The surface covered by this antibody Fv lay on YaaA, an S4 domain-containing protein from the Terrabacteria group. It comprised a helix presenting a lysine, a tryptophan and a glutamate, and neighboring loops, one of them carrying a pair of arginines.

Target sequence: MQIVKIDTPYITLGQLLKVLDVIQTGGQAKWFLAEHVVKVNGEEEDRRGRKIYPQDIVEIDGLEPVRVVAD

Starting Fv: VH: QVQLVQSGAEVKKPGSSVKVSCKASGGIFTDYDIHWVRQAPGQGLEWMGGIDPEIGDADYNQRFKGRVTITADESTSTAYMELSSLRSEDTAVYYCARERSGGELPGIFSYWGQGTLVTVSS VL: DIVMTQTPLSLSVTPGQPASISCRSSQSFPGKVIGRNLHWYLQKPGQSPQLLIYFISNRFSGVPDRFSGSGSGTDFTLKISRVEAEDVGVYYCMQGSPYGYTFGQGTKLEIK

Predicted starting complex, target first:
């Protein structure tokens, strides 16, 4: 389980993908989500604006699961 | 209804800069990417760059060699394209276009602004 | 760099006759969505471009069914089964990818 700490009430899925170095720019998020399966708390998500809160678990193809936690 | 309204025509001197605005209405501004496409007189369409207004960063066509800056202001639902070090060959109509920023349908410029003529002359 | 090549660059068509426009990409991309990211636009005289066909073969809302798109890999075609006077303008294909967006040179359609 990879841990990502945030000091805001949430981050978006697109912001998380950029923090994880999966994409280099926000504009790449839509292409990544169209080609890869991403799950938030077990449910598939294809929107870059999906809000990710502390304790959410994000599963991304080819990566260790990610837990977002409050800082 | 979706609408992209651009700022008015401009006449500029070589070496100066121009900043074109694109005000979007219809839908949530941060759900869509805004792109800039130009068309020189009698020529085809050329993609200049685009911005993700959710993250606030932009992608650029390298052909402009860092002369283009694209920004967005969420509070006014407006995107901007600034082109610096203007040359006469930058005389063109500049369009903004909207792309859906998620799901299985990226890459589609479904709505376009009316275009902004920028004329660069001495 | 990706190059999109349209042929022909200009055509004159008698009303009621078919027209066909070819678009060839210098490169295909792997991927379910990226590999099908080819769209067609029409720019009527004095107007902004408008979307006609997206993802190779899907007609956008309000586009007449005389327009159709097909293709795969690097070769794509736009067909108009019966050209009408309102179809006059310049047709552009566009390929989208994470690396950018590239238009073909355009094909000017005129009525003869």

Residues are numbered sequentially along each chain; those of the antibody are marked heavy or light, and all others are the target's. At the start, acidic heavy-chain residues paired with target K18, K30 and R48, while heavy P106 and the light-chain loops gathered around W31, A34 and E35. Every structure was predicted, and every change in binding was calculated from those models rather than measured. Each trial altered the best design so far, called the reference.

Trial 1, heavy D33→K + heavy P106→D, was strongly disfavored by the calculation. Heavy D33 had formed salt bridges with K30 and R48, and heavy P106 had rested against K30, W31 and A34. The variant could not be placed reliably, but a positive charge facing basic residues and a carboxylate on a nonpolar patch were both plausible liabilities.

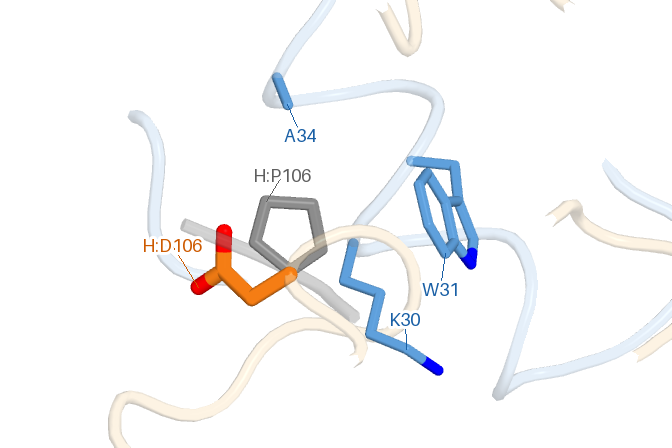
Heavy P106→D, overlaid on the earlier pose beside target K30, W31 and A34, with the old side chain gray, the new one orange and the target blue. In every panel, a dashed line is a polar contact in that particular model; the text counts only contacts that most of the models share.

In trial 2, heavy D59→I + heavy G103→A + light Y101→K greatly reduced predicted binding. The original residues had supplied, respectively, a hydrogen bond to T25, a backbone hydrogen bond with D46 and packing against W31. No trustworthy model of the new complex emerged, so the cause remained open.

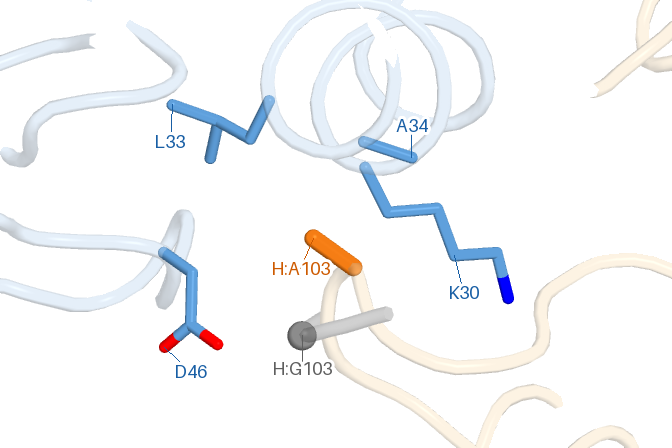
Heavy G103→A with target K30, L33, A34 and D46.

Trial 3, heavy E54→D + light K32→F + light P98→A, was inferior by the score. Heavy D54 hydrogen-bonded to T12 where the glutamate had packed, and light A98 still met W31. Light F32, however, lost the backbone hydrogen bond to E35, perhaps the costliest difference.

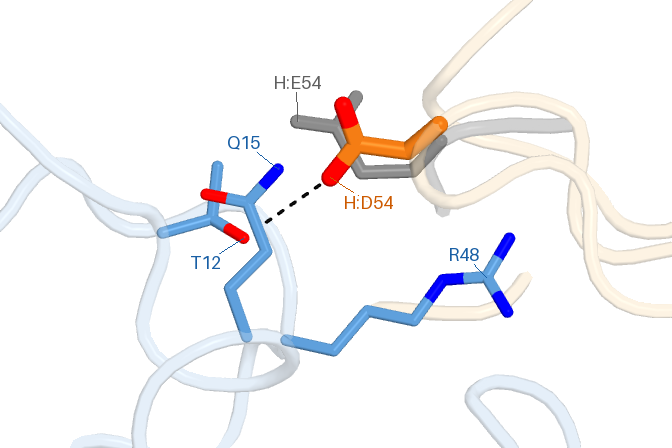
Heavy E54→D with target T12, Q15 and R48.

With heavy L105→E + heavy P106→I, trial 4 improved predicted binding and became the reference. Heavy I106 occupied the proline's patch on K30, W31 and A34, which its branched hydrocarbon may have fitted better. Heavy position 105 made no lasting contact before or after, while heavy E54 gained a salt bridge to R47. Neither swap could be credited alone.

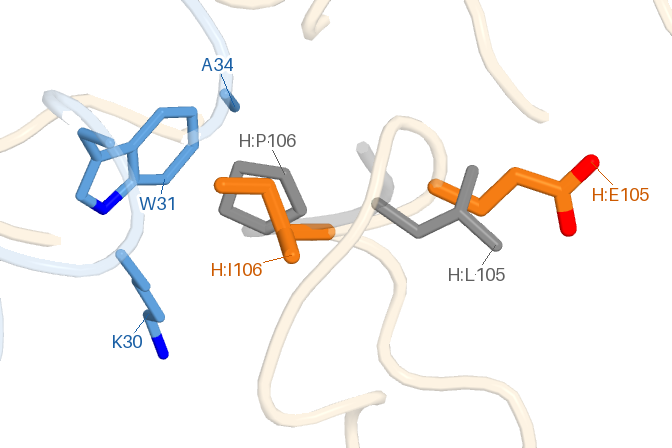
Heavy P106→I and heavy L105→E with target K30, W31 and A34.

Trial 5, light G31→K + light G96→F, was predicted to be severely damaging. Light K31 found no steady partner. Light F96 pressed against K30 and W31, but heavy I106 lost W31, heavy D52 stopped packing on R48, and light K32 lost its hydrogen bond to E35. New contacts from heavy I55 and heavy D59 suggested that the ring had shifted the whole fit.

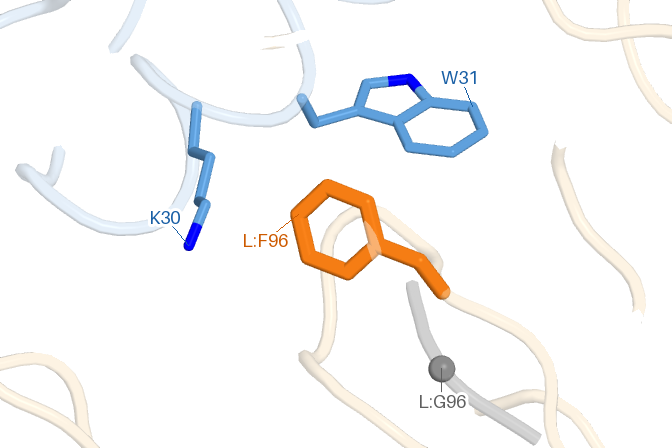
Light G96→F with target K30 and W31.

For trial 6, light K32→I + light I34→G + light S97→T, predicted binding was reduced. All three positions kept their backbone hydrogen bonds, but the packing of light K32 on E35, and of light I34 on W31 and E35, disappeared, as did the bridge from heavy E54 to R47. Light V33 reached W31, apparently too little compensation.

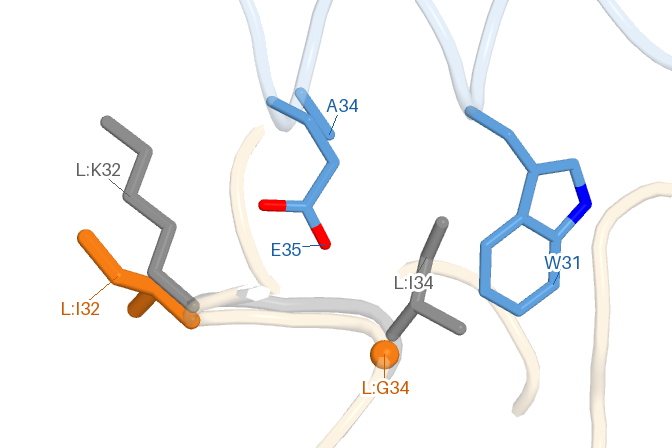
Light I34→G and light K32→I with target W31, A34 and E35.

Trial 7, heavy D59→L + heavy G103→K + light G96→W, was far inferior by the score. Leucine could not reproduce the hydrogen bonds from heavy D59 to T25 and the G27 backbone. Heavy K103 and light W96 added packing, yet heavy I106, light N37 and light S97 lost contacts with W31, again suggesting crowding there.

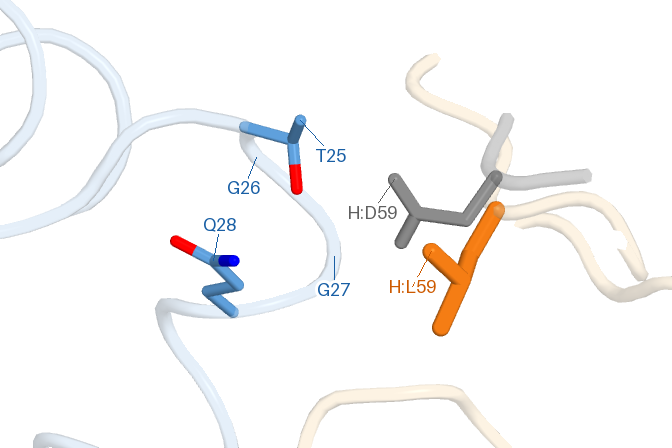
Heavy D59→L with target T25, G26, G27 and Q28.

Heavy D57→E + heavy E99→Y, in trial 8, sharply reduced predicted binding. The longer acid paired with R48 in place of K18 and the G26 backbone, and heavy D33 lost its own bridge to R48. The neutral tyrosine gave up the salt bridge to K30, which also lost its hydrogen bond from light Y101. The charge network seemed sensitive to both reach and charge.

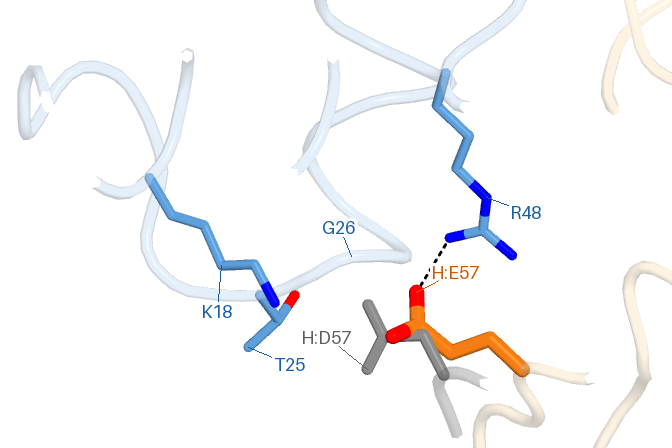
Heavy D57→E with target K18, T25, G26 and R48.

Trial 9, the single swap light G96→V, was disfavored by the calculation. Valine packed against W31, which glycine had only grazed, but the backbone hydrogen bond from light S97 and the packing from light Y101 to that tryptophan were lost. Glycine probably left the room these neighbors needed.

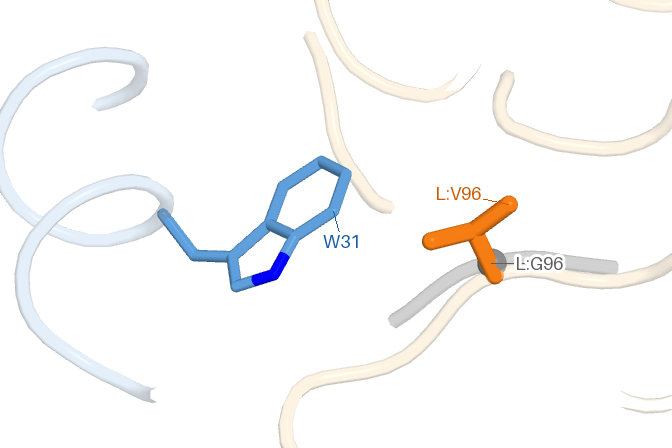
Light G96→V with target W31.

In trial 10, light N37→W + light P98→G was predicted to be highly damaging. Light W37 still met W31, but glycine removed most of the proline's contact with Q28 and W31 and may have loosened the loop. Polar links to R47, G27 and E35 broke elsewhere, despite new heavy-chain contacts with G26 and R48.

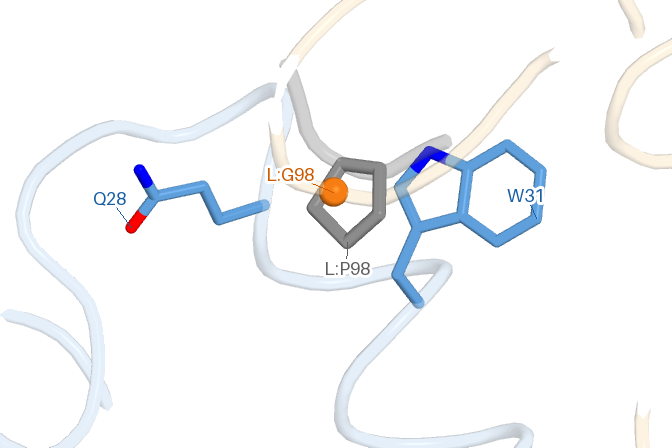
Light P98→G with target Q28 and W31.

Trial 11, heavy S101→E + light N37→Y + light Y99→H, was heavily disfavored by the calculation. Heavy E101 engaged R47, R48 and G49, but heavy E54 lost R47, so one salt bridge merely replaced another. Light H99 had no steady contact. Light Y37 stayed on W31, and its bulk may explain why light I34 lost its hold on E35.

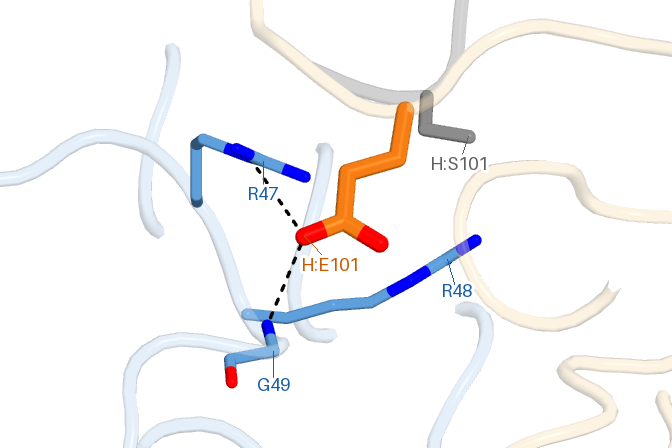
Heavy S101→E with target R47, R48 and G49.

Trial 12, heavy D52→W + heavy G102→W + light S97→V, left predicted binding essentially unchanged and was not carried forward. Heavy W52 lay against R48 and G49, and heavy W102 against D46 and R47. This packing may have offset the loss of salt bridges from heavy D52 and heavy E54, and of the hydrogen bond from light S97 to W31.

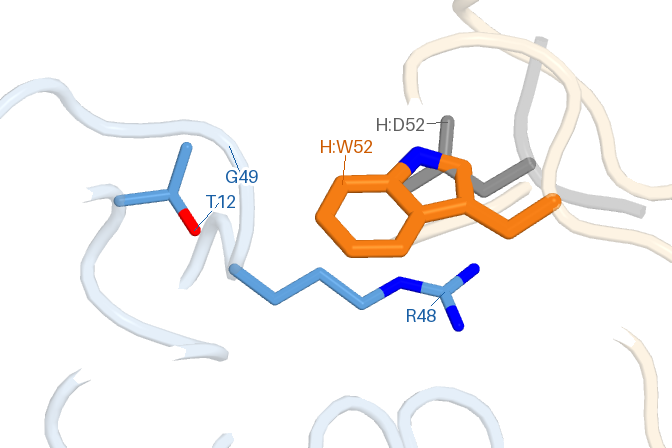
Heavy D52→W with target T12, R48 and G49.

Heavy G102→R alone, in trial 13, was superior by the score and became the reference. Where glycine had scarcely reached D46 and R47, arginine packed along both and formed a salt bridge with D46. These gains apparently outweighed the nearby positive charge of R47.

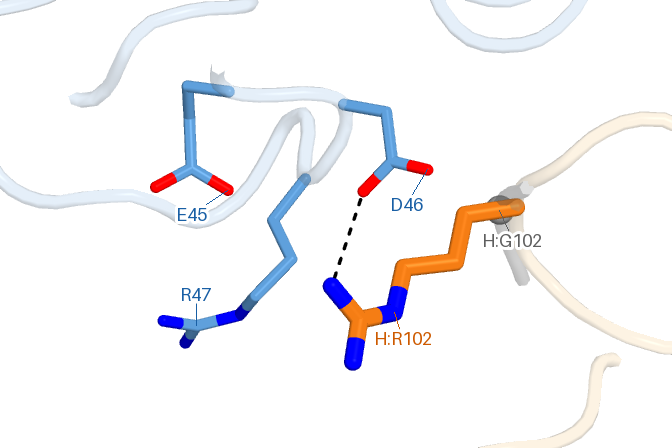
Heavy G102→R with target E45, D46 and R47.

Trial 14, light P30→L, was predicted to be tolerated without benefit, and the reference stood. Neither residue made steady contact with the target, consistent with a position outside the interface.

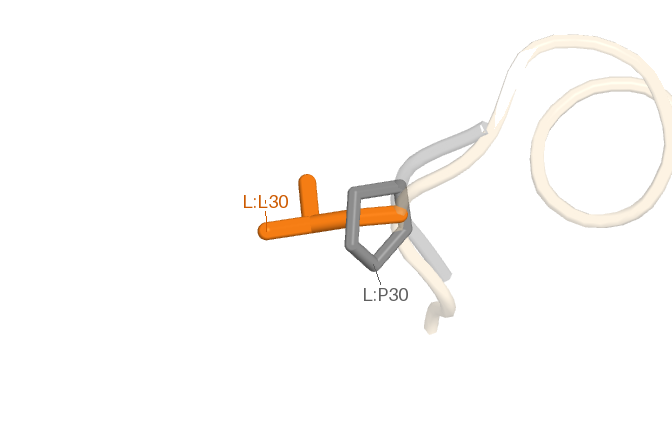
Light P30→L, with no target residue near enough to draw.

Trial 15, heavy D52→G + heavy P53→T + heavy I55→L, was predicted to be advantageous and became the reference. Glycine surrendered a salt bridge to R48, but that arginine gained one from heavy D57 and a hydrogen bond from the heavy S101 backbone. Heavy L55 extended the isoleucine's packing on R48 to T12 and G49, while heavy T53 made no steady contact. The loop may have settled more closely around R48, though the swaps' contributions could not be separated.

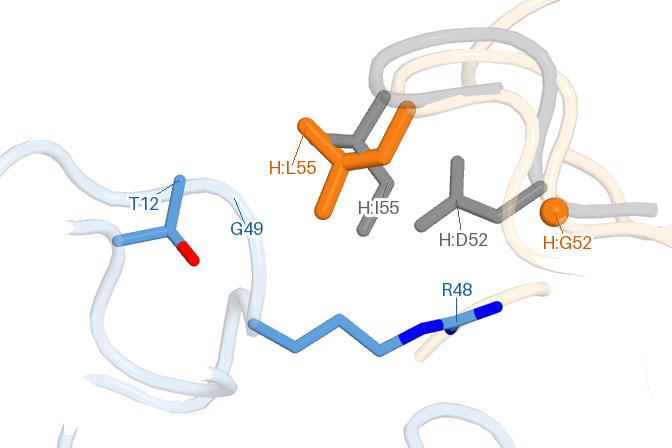
Heavy I55→L and heavy D52→G with target T12, R48 and G49.

That design was the best overall, far superior to the start by the score and with a confidently predicted interface. It carried heavy D52→G + P53→T + I55→L + G102→R + L105→E + P106→I, with the light chain unaltered.

Final Fv: VH: QVQLVQSGAEVKKPGSSVKVSCKASGGIFTDYDIHWVRQAPGQGLEWMGGIGTELGDADYNQRFKGRVTITADESTSTAYMELSSLRSEDTAVYYCARERSRGEEIGIFSYWGQGTLVTVSS VL: DIVMTQTPLSLSVTPGQPASISCRSSQSFPGKVIGRNLHWYLQKPGQSPQLLIYFISNRFSGVPDRFSGSGSGTDFTLKISRVEAEDVGVYYCMQGSPYGYTFGQGTKLEIK

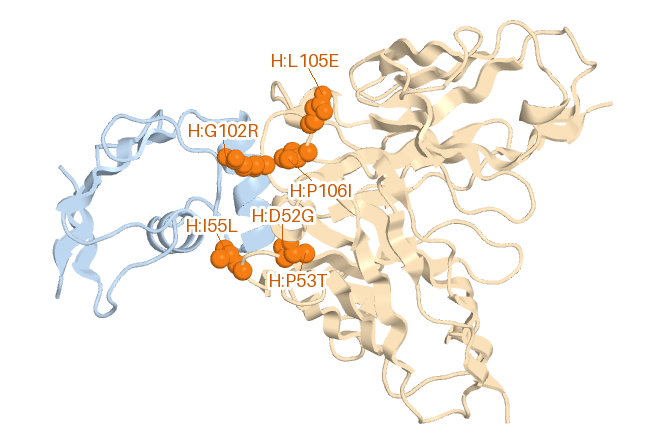
The final complex, with the target pale blue, the Fv pale orange and side chains differing from the start shown as orange spheres.

The predictions favored a binder that met the target's basic residues with acids: heavy D33 and heavy E99 at K30, heavy E54 at R47, and heavy D33 and heavy D57 at R48. Heavy D59 supplied hydrogen bonds to T25 and G27, and a long positive side chain at heavy 102 suited D46. Aliphatic residues at heavy 55 and 106, each introduced alongside other swaps, covered the patches around R48 and W31. On the light chain, the calculation favored keeping I34, N37, S97, P98 and Y101 around target W31, and the backbone of light 32 to 34 against target E35. The clearest thing to avoid was bulk at light 96. Combinations that removed the acids at heavy 33, 59 or 99, trimmed light 34 or 98, or enlarged light 37 were also disfavored, and added contacts seldom paid when they displaced the existing partners of W31 and E35.